The target is thioredoxin from Oceanispirochaeta.

Target sequence: MTDLKDMQEIQDLMSSDGFHLFYLSRPACGVCTAVKEKVLVLLEDFPHIDSYYVNLDLVPEAAGQFSIFTIPAILLYVNGSEYVREARYLSITDLEHQIRRPYELAFNPS

Starting nanobody, numbered sequentially along its chain: DVQLQESGGGLVQAGGSLRLSCAASGSISSLLFMGWWRQAPGKEREFVARIMGKSNTLLADSVKGRFTISIDSAENTLALQMNRLKPEDTAVYYCFAYDNREYWGQGTQVTVSS

The two are predicted to dock like this:
């Protein structure tokens, strides 16, 4: 995951072509490290998804931009549109189900 | 719900061209992909082409250089321009759309005679 520390950089990536996954967290979140590691393992199956870590203690504006009220949170943007939103009780299985079909249609349709 | 209606199929001699159209209606503002799949008798449905947005296109290797996919957002119409048609392109062609659900048209027959 690439660390994003600038709201303008976040906004530019949100509107960019491609698959952009934002992981929103803060250091005080006890479970967020374990969830992040599971997300990183999942993303090994999706090499064309670019992933970003956003520390809400460093970039508090991002919580308002994404309308995020709980952490950890995951947002998938595809060609400038929000496609996946998961927060609080993230299921890696549900996340994978939401990502796999649009990813296959984009990069390896069958 | 999204409704898809194909048109433009028919009989054409090998080497000829056809243009398929697919009109989309209903809740179409959230569509992520549109595309074309085809199915020959006794075979599984296979990918032909897809478009994401207005210009992000992907075509199957078997049709690259011969087929072009495009979308007319003003008329909400997906098109497949098929040039240099071969007998192996004979199939029912299905319009496809995706927004977390898969939407399929009823299909249009394309027959390429030698």
């Amino acid at each position: 995951m690439t660390d994003l520390k600038d709201m303008q950089e976040i906004q530019d990536l949100m509107s960019s072509d491609g698959f952009h996954l934002f992981y929103l967290s803060r250091p005080a979140c006890g479970v967020c490290t374990a969830v992040k590691e599971k997300v990183l393992v999942l993303l090994e199956d999706f090499p064309h998804i670019d992933s970003y870590y956003v520390n809400l203690d460093l970039v508090p504006e991002a919580a308002g931009q994404f309308s995020i009220f709980t952490i950890p949170a995951i947002l998938l943007y595809v060609n400038g549109s929000e496609y996946v939103r998961e927060a609080r009780y993230l299921s890696i299985t549900d996340l994978e189900h939401q990502i796999r079909r649009p990813y296959e249609l984009a990069f390896n349709p069958s | 719900d999204v409704q898809l209606q194909e048109s433009g199929g028919g009989l054409v001699q090998a080497g000829g061209s056809l243009r398929l159209s697919c009109a989309a209606s209903g809740s179409i503002s959230s569509l992520l992909f549109m595309g074309w799949w085809r199915q020959a008798p006794g075979k599984e449905r296979e990918f032909v082409a897809r478009i994401m947005g207005k210009s992000n296109t992907l075509l199957a290797d078997s049709v690259k250089g011969r087929f072009t996919i495009s979308i007319d957002s003003a008329e909400n119409t997906l098109a497949l321009q098929m040039n240099r048609l071969k007998p192996e392109d004979t199939a029912v062609y299905y319009c496809f759309a995706y927004d977390n659900r898969e939407y399929w048209g009823q299909g249009t027959q394309v027959t390429v005679s030698s």

All structures and changes in binding described here are a computer model's predictions, not measurements.

## Step 1: positions 50 and 52

What does R50->Y/M52->Y do in the nanobody's CDR2? Predicted binding is greatly reduced, with no reliable complex emerging. In the starting design, which remains the reference, R50 hydrogen-bonds to the backbone of target L105 and A106, while M52 rests against target N79. Tyrosine may be unable to reproduce arginine's bonds, though either mutation could be responsible.

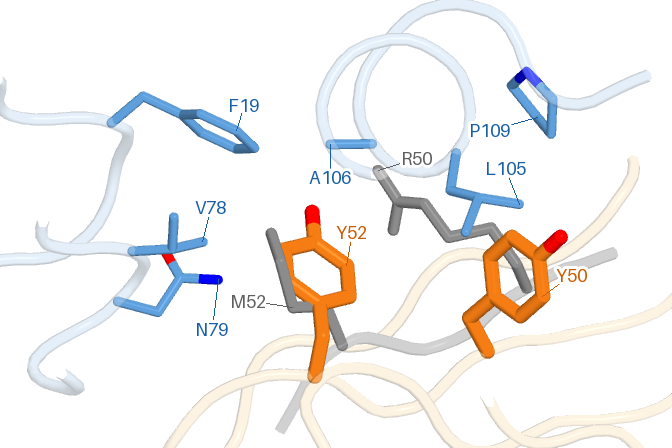
R50->Y/M52->Y near target N79, L105 and A106, with old side chains gray, new ones orange and target residues blue. Each close-up shows one of several predicted models, with close polar atoms joined by dashes; only those that persist from model to model count as bonds in the text.

## Step 2: positions 98 and 99

How does CDR3 respond to Y98->R/D99->E? The pair is predicted to be tolerated, without displacing the reference. Arginine gives up tyrosine's contact with target P102 and brings a positive charge close to target R101. However, it hydrogen-bonds to target Y83, as does the backbone of the new glutamate, so gains and losses may cancel.

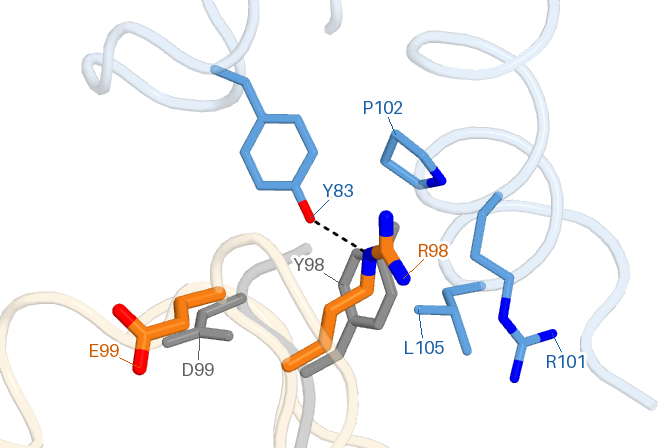
R98 and E99 from Y98->R/D99->E, with target Y83, R101, P102 and L105.

## Step 3: positions 50 and 102

What follows from the chemically modest R50->K/E102->Q? The modelled interaction gets much weaker, and the nanobody has no dependable placement. Lysine keeps the charge but lacks arginine's branched set of hydrogen-bond donors. In CDR3, neutral glutamine cannot form E102's salt bridge with target R101. Both losses could matter.

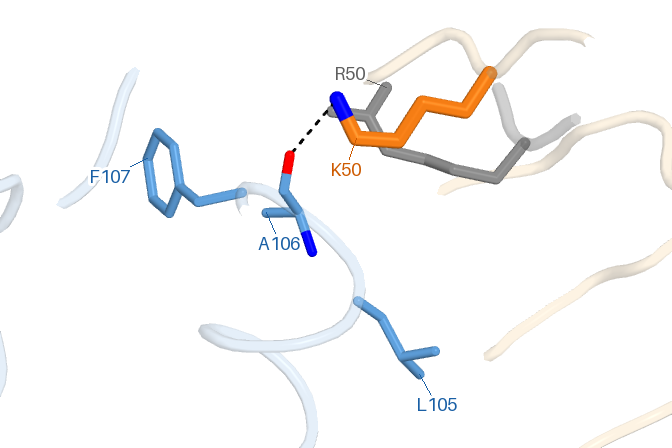
R50->K beside target L105, A106 and F107.

## Step 4: positions 58 and 98

What is the effect of L58->P/Y98->F? It is predicted to be severely damaging, leaving the binding mode uncertain. In the reference, CDR2's L58 lies against target P109, and Y98 covers target R101, P102 and L105. Phenylalanine removes only a hydroxyl, whereas proline constrains the backbone, making it the likelier but unproven cause.

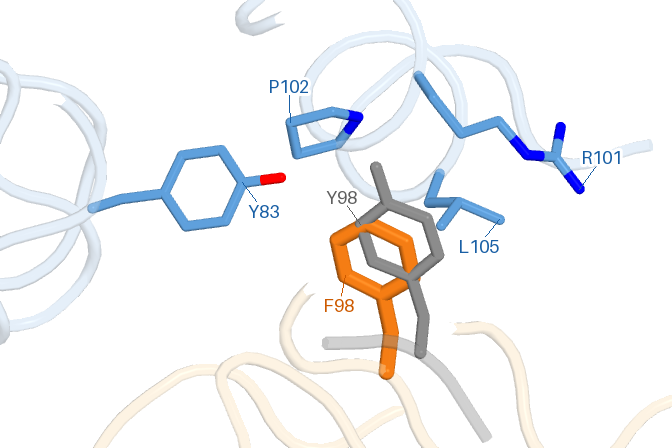
Y98->F among target Y83, R101, P102 and L105.

## Step 5: positions 32 and 58

Does side-chain shape matter in L32->I/L58->I? Predicted binding is reduced. In CDR1, I32 retains leucine's contacts with target V78 and Y83 and adds a backbone hydrogen bond to target N79. I58, though, trades target P109 for F107. That shift may be costly, but the contacts offer no clear explanation.

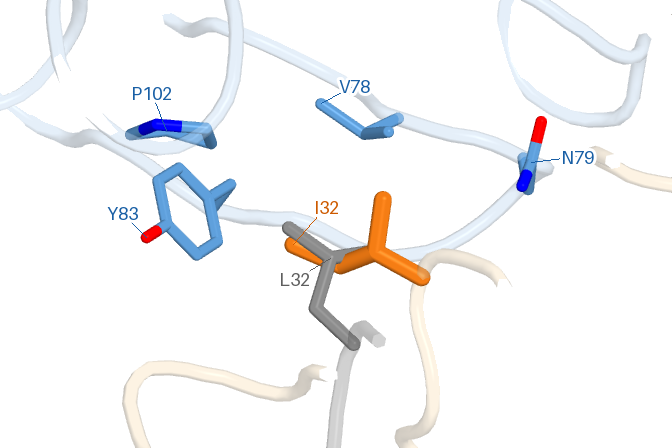
L32->I with target V78, N79, Y83 and P102.

## Step 6: positions 52 and 100

Where does M52->N/N100->M lead? Predicted binding is essentially unchanged, so the reference stands. N52 only grazes target N79, and M100 stays against target Y83 but loses the backbone hydrogen bond to it. Compensation may come from the binder's L32, now touching N79, and D99, now bonded to Y83.

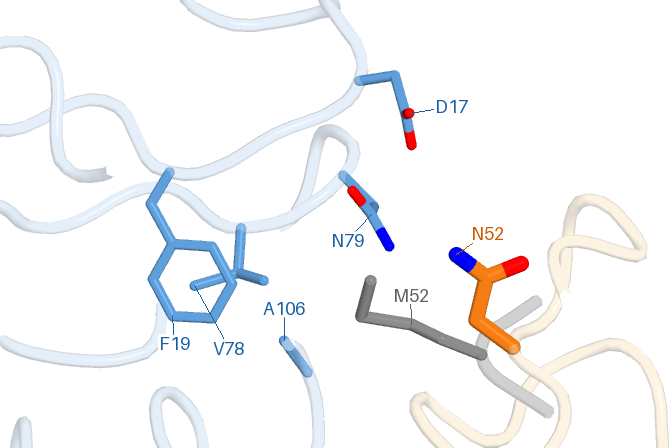
M52->N near target F19, V78, N79 and A106.

## Step 7: positions 33 and 58

What happens with F33->L/L58->F? The exchange is predicted to be tolerated, and the reference is kept. F33 in CDR1 spans target P102, L105 and A106, whereas leucine reaches only L105. The binder's L32 and M52 pick up P102 and A106, and F58 preserves the contact with target P109. Position 33 apparently does not require a ring.

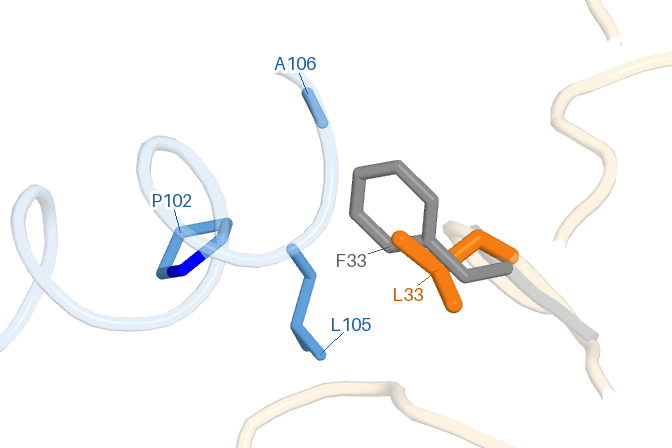
F33->L facing target P102, L105 and A106.

## Step 8: positions 33 and 58

And what of F33->D/L58->I? The modelled interaction gets far weaker, with no trustworthy arrangement of the two proteins. Aspartate would put a charge against the nonpolar target patch of P102, L105 and A106, probably a costly place to shed water. L58->I, also present in step 5, may contribute.

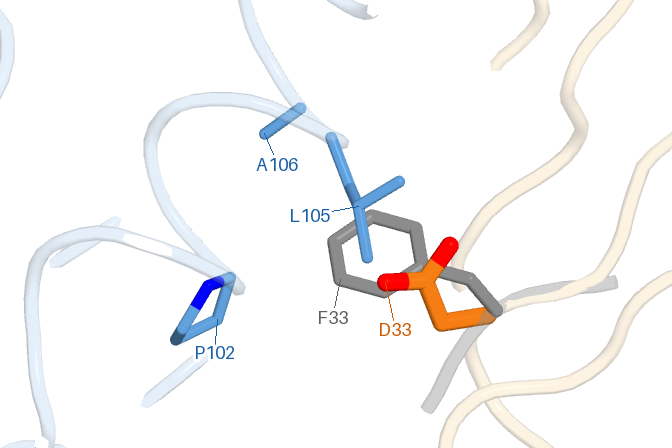
F33->D by target P102, L105 and A106, with the variant overlaid on the earlier pose.

## Step 9: positions 50 and 100

How do two small side chains, R50->S/N100->S, fare? Predicted binding is sharply reduced, and the model cannot settle on a complex. Serine is probably too short to make R50's bonds to the target backbone, and it offers target Y83 less surface than N100 does. Since step 6 tolerates replacing N100, suspicion falls mainly on position 50.

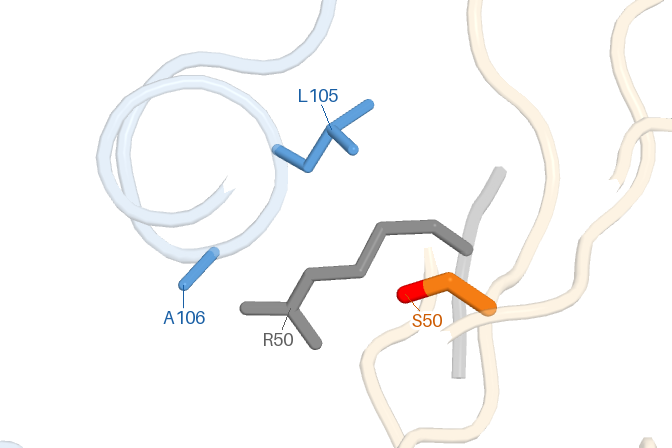
R50->S with target L105 and A106.

## Step 10: positions 32 and 98

What do the two arginines of L32->R/Y98->R bring? They are predicted to be highly damaging, and no credible pose results. Y98->R was tolerated in step 2, which points toward R32 or the combination. A charged group likely suits leucine's place against target V78 and Y83 poorly, and both mutations add positive charge to a binder facing target R101.

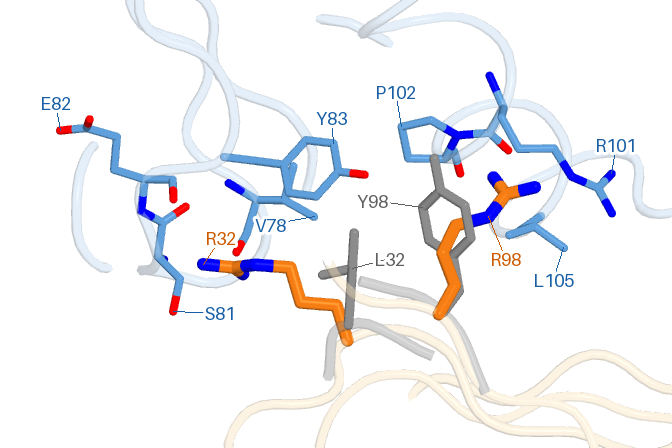
L32->R/Y98->R, superimposed on the earlier pose, near target V78, Y83, R101 and L105.

## Step 11: positions 33 and 58

What about the neutral amides of F33->Q/L58->N? The modelled interaction again gets much weaker, with no well-defined docking. Both replace hydrophobic side chains, one facing target P102, L105 and A106, the other target P109. Together with step 8, this suggests that polarity is unwelcome at position 33, although neither step isolates it.

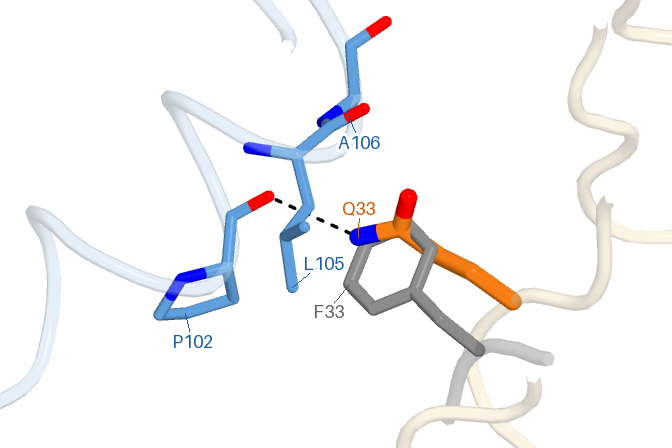
F33->Q next to target P102, L105 and A106.

## Step 12: positions 96 and 98

What changes when CDR3 takes F96->Y/Y98->H? Predicted binding is about the same, and the starting design is still the reference. Y96 keeps phenylalanine's contact with target L105, and its hydroxyl allows a hydrogen bond to target R101. H98 loses target P102 but touches and bonds to target Y83. Extra hydrogen bonds need not yield a net gain.

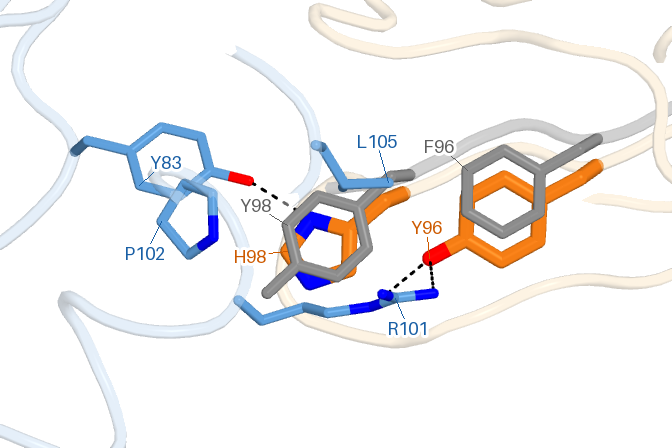
F96->Y/Y98->H amid target Y83, R101, P102 and L105.

## Step 13: positions 33 and 56

How does F33->I/N56->Q compare? It is predicted to be advantageous and becomes the reference. In CDR2, N56 scarcely reaches target N79, but glutamine, one carbon longer, hydrogen-bonds to both N79 and target D17. I33 keeps a hydrophobic surface against target P102 and L105, while the binder's M52 moves from N79 to A106. The added reach is a plausible benefit, though the two mutations cannot be separated.

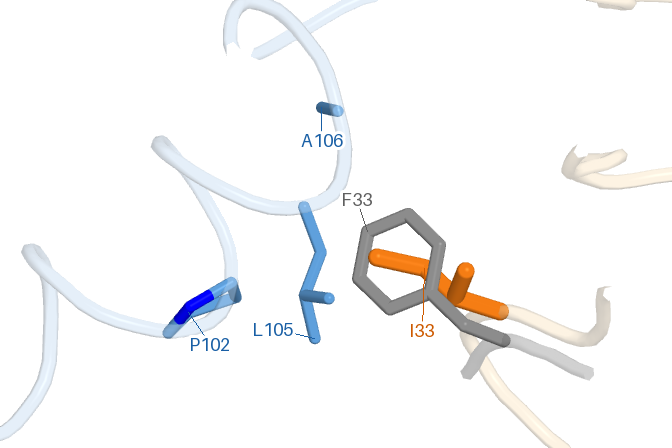
F33->I opposite target P102, L105 and A106.

## Step 14: positions 52 and 58

What does M52->F/L58->N do to this new reference? Predicted binding is reduced. F52 extends methionine's contact with target A106 to F19, V78 and N79, yet the binder's Q56 loses both hydrogen bonds. N58 merely brushes target P109, where leucine sat against it. The ring may disturb Q56, and the lost hydrophobic contact could add to the cost.

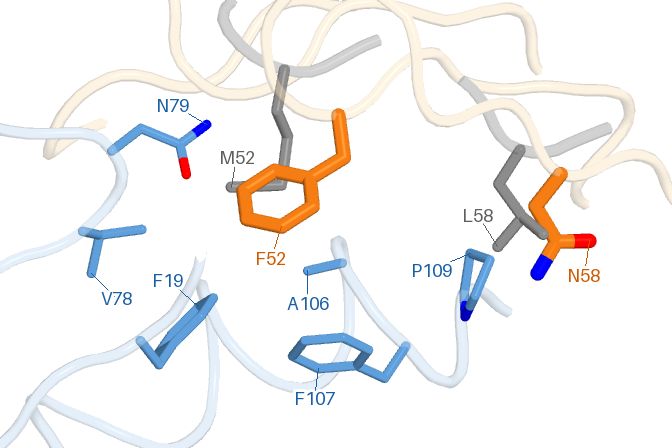
M52->F/L58->N with target F19, V78, N79, A106 and P109.

## Step 15: positions 99 and 100

What comes of placing two rings in CDR3 with D99->Y/N100->Y? Predicted binding is improved, and both mutations carry forward. D99 hardly meets target Y83, whereas Y99 lies against it. Y100 preserves asparagine's contact and backbone hydrogen bond with Y83, and also bonds to that residue's backbone. Broader aromatic contact around the target tyrosine may explain the gain.

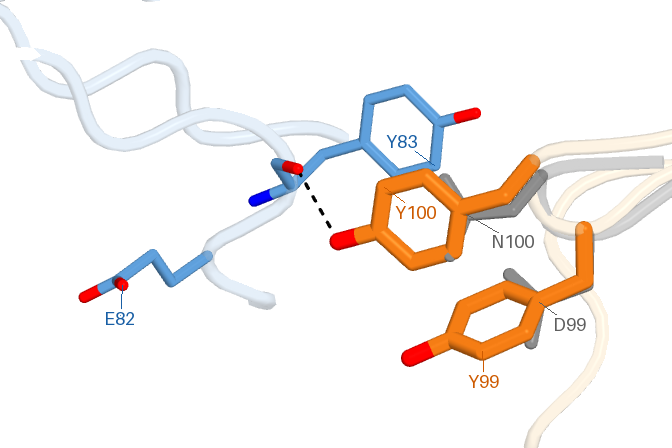
D99->Y/N100->Y beside target E82 and Y83.

## Step 16: positions 32 and 33

How does CDR1 take L32->Y/I33->P? The pair is predicted to be strongly damaging. Y32 keeps target Y83 but loses V78, and P33 keeps target L105 but loses P102. The binder's Y100 also forfeits its backbone hydrogen bond to Y83, while gaining a bond to the backbone of target E82. A bulky ring next to a rigid proline may distort the loop's fit.

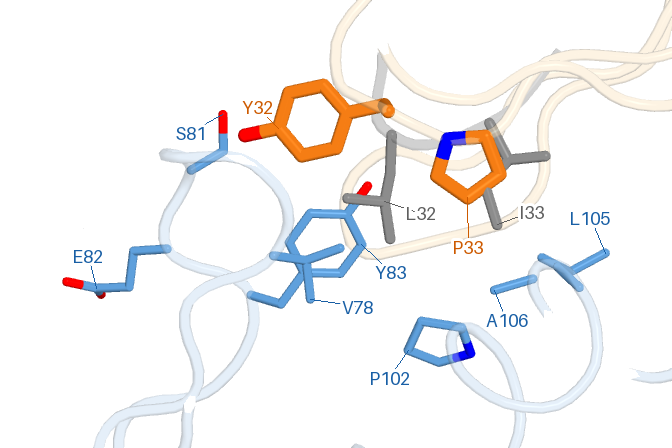
L32->Y/I33->P near target V78, Y83, P102 and L105.

## Step 17: positions 32 and 52

What results from L32->M/M52->Y? The modelled interaction gets weaker. Each side chain keeps its contacts and adds another, target P102 for M32 and target N79 for Y52. However, the binder's Q56 loses its bond to target D17, and Y100 its backbone bond to target Y83. As in step 14, a ring at position 52 coincides with disruption at Q56, hinting at crowding.

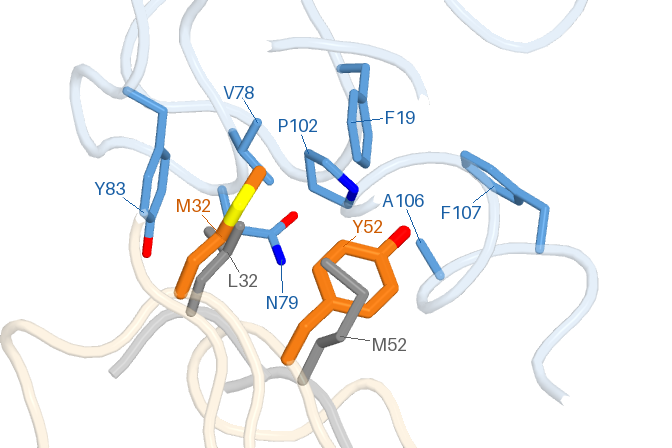
L32->M/M52->Y among target F19, V78, N79, Y83 and P102.

## Step 18: positions 33 and 102

Do the subtle mutations I33->L/E102->D make a difference? Predicted binding is improved, giving a new reference. L33 keeps target L105 but gives up P102, and the shorter D102 maintains the salt bridge to target R101. The binder's Y98 gains a hydrogen bond to target Y83 and framework F47 meets target S110, while Y99 loses its contact with Y83. These mixed changes do not clearly explain the gain.

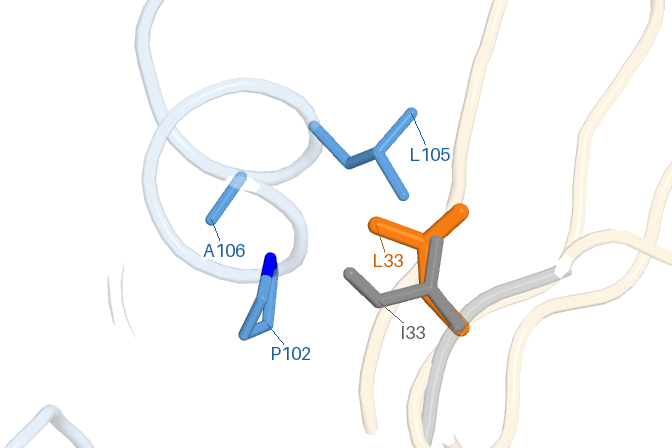
I33->L alongside target P102, L105 and A106.

## Step 19: positions 32 and 50

How does L32->I/R50->K play out? Predicted binding is greatly reduced, so the reference holds. Of arginine's two backbone partners, lysine retains target A106 but loses L105, and I32 lacks leucine's contact with target P102. Framework W37 also loses its contacts with target L105 and P109 and its bond to the backbone of S110. Arginine may therefore help seat the neighboring framework.

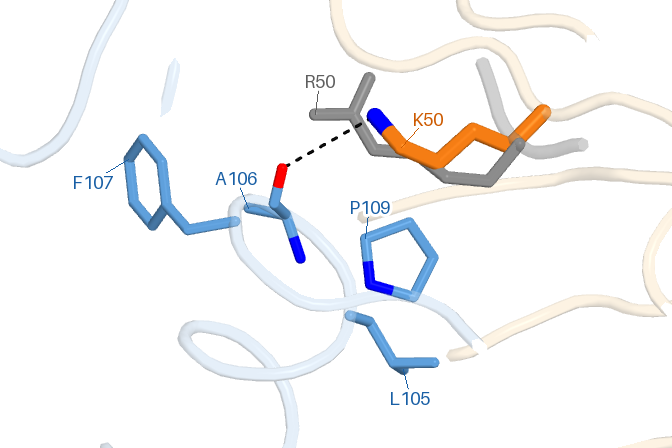
R50->K near target L105, A106, F107 and P109.

## The final design

The best design is that of step 18, carrying F33->L/N56->Q/D99->Y/N100->Y/E102->D relative to the start. Its predicted binding is greatly improved, and its interface is modelled with confidence.

Final sequence: DVQLQESGGGLVQAGGSLRLSCAASGSISSLLLMGWWRQAPGKEREFVARIMGKSQTLLADSVKGRFTISIDSAENTLALQMNRLKPEDTAVYYCFAYYYRDYWGQGTQVTVSS

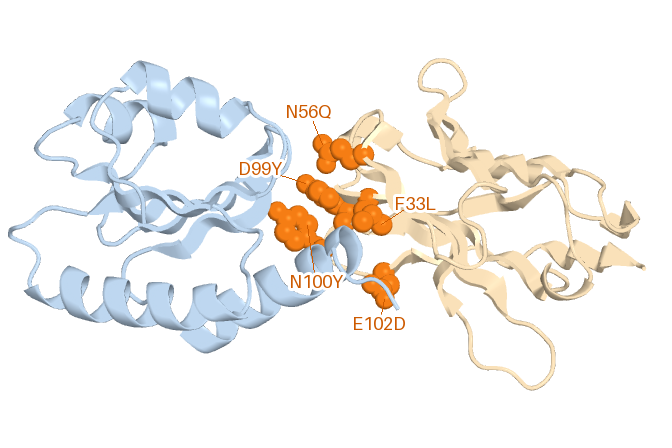
The final complex, with the target pale blue, the binder pale orange and side chains differing from the start as orange spheres.

## What this target wants

The predictions favor hydrophobic coverage of target L105, supplied by binder L33, W37, F96 and Y98, and of target P109, supplied by W37, F47 and L58. Binder position 33 accepts leucine, isoleucine or phenylalanine. At position 32, facing target V78 and Y83, leucine is preferred: every variant replacing it lost predicted binding, though always alongside another mutation.

Among polar contacts, the predictions most consistently favor binder R50, bonded to the backbone of target L105 and A106. They also support glutamine at 56 to reach target D17 and N79, an acid at 102 to pair with target R101, and tyrosines at 98 to 100 around target Y83.

The modelled results argue against replacing R50, even with lysine, against polar side chains at 33, against rings at 52, and against proline at 33 or 58. Because mutations came in pairs, these preferences are inferences, but they favor keeping the existing hydrogen bonds intact over adding bulk.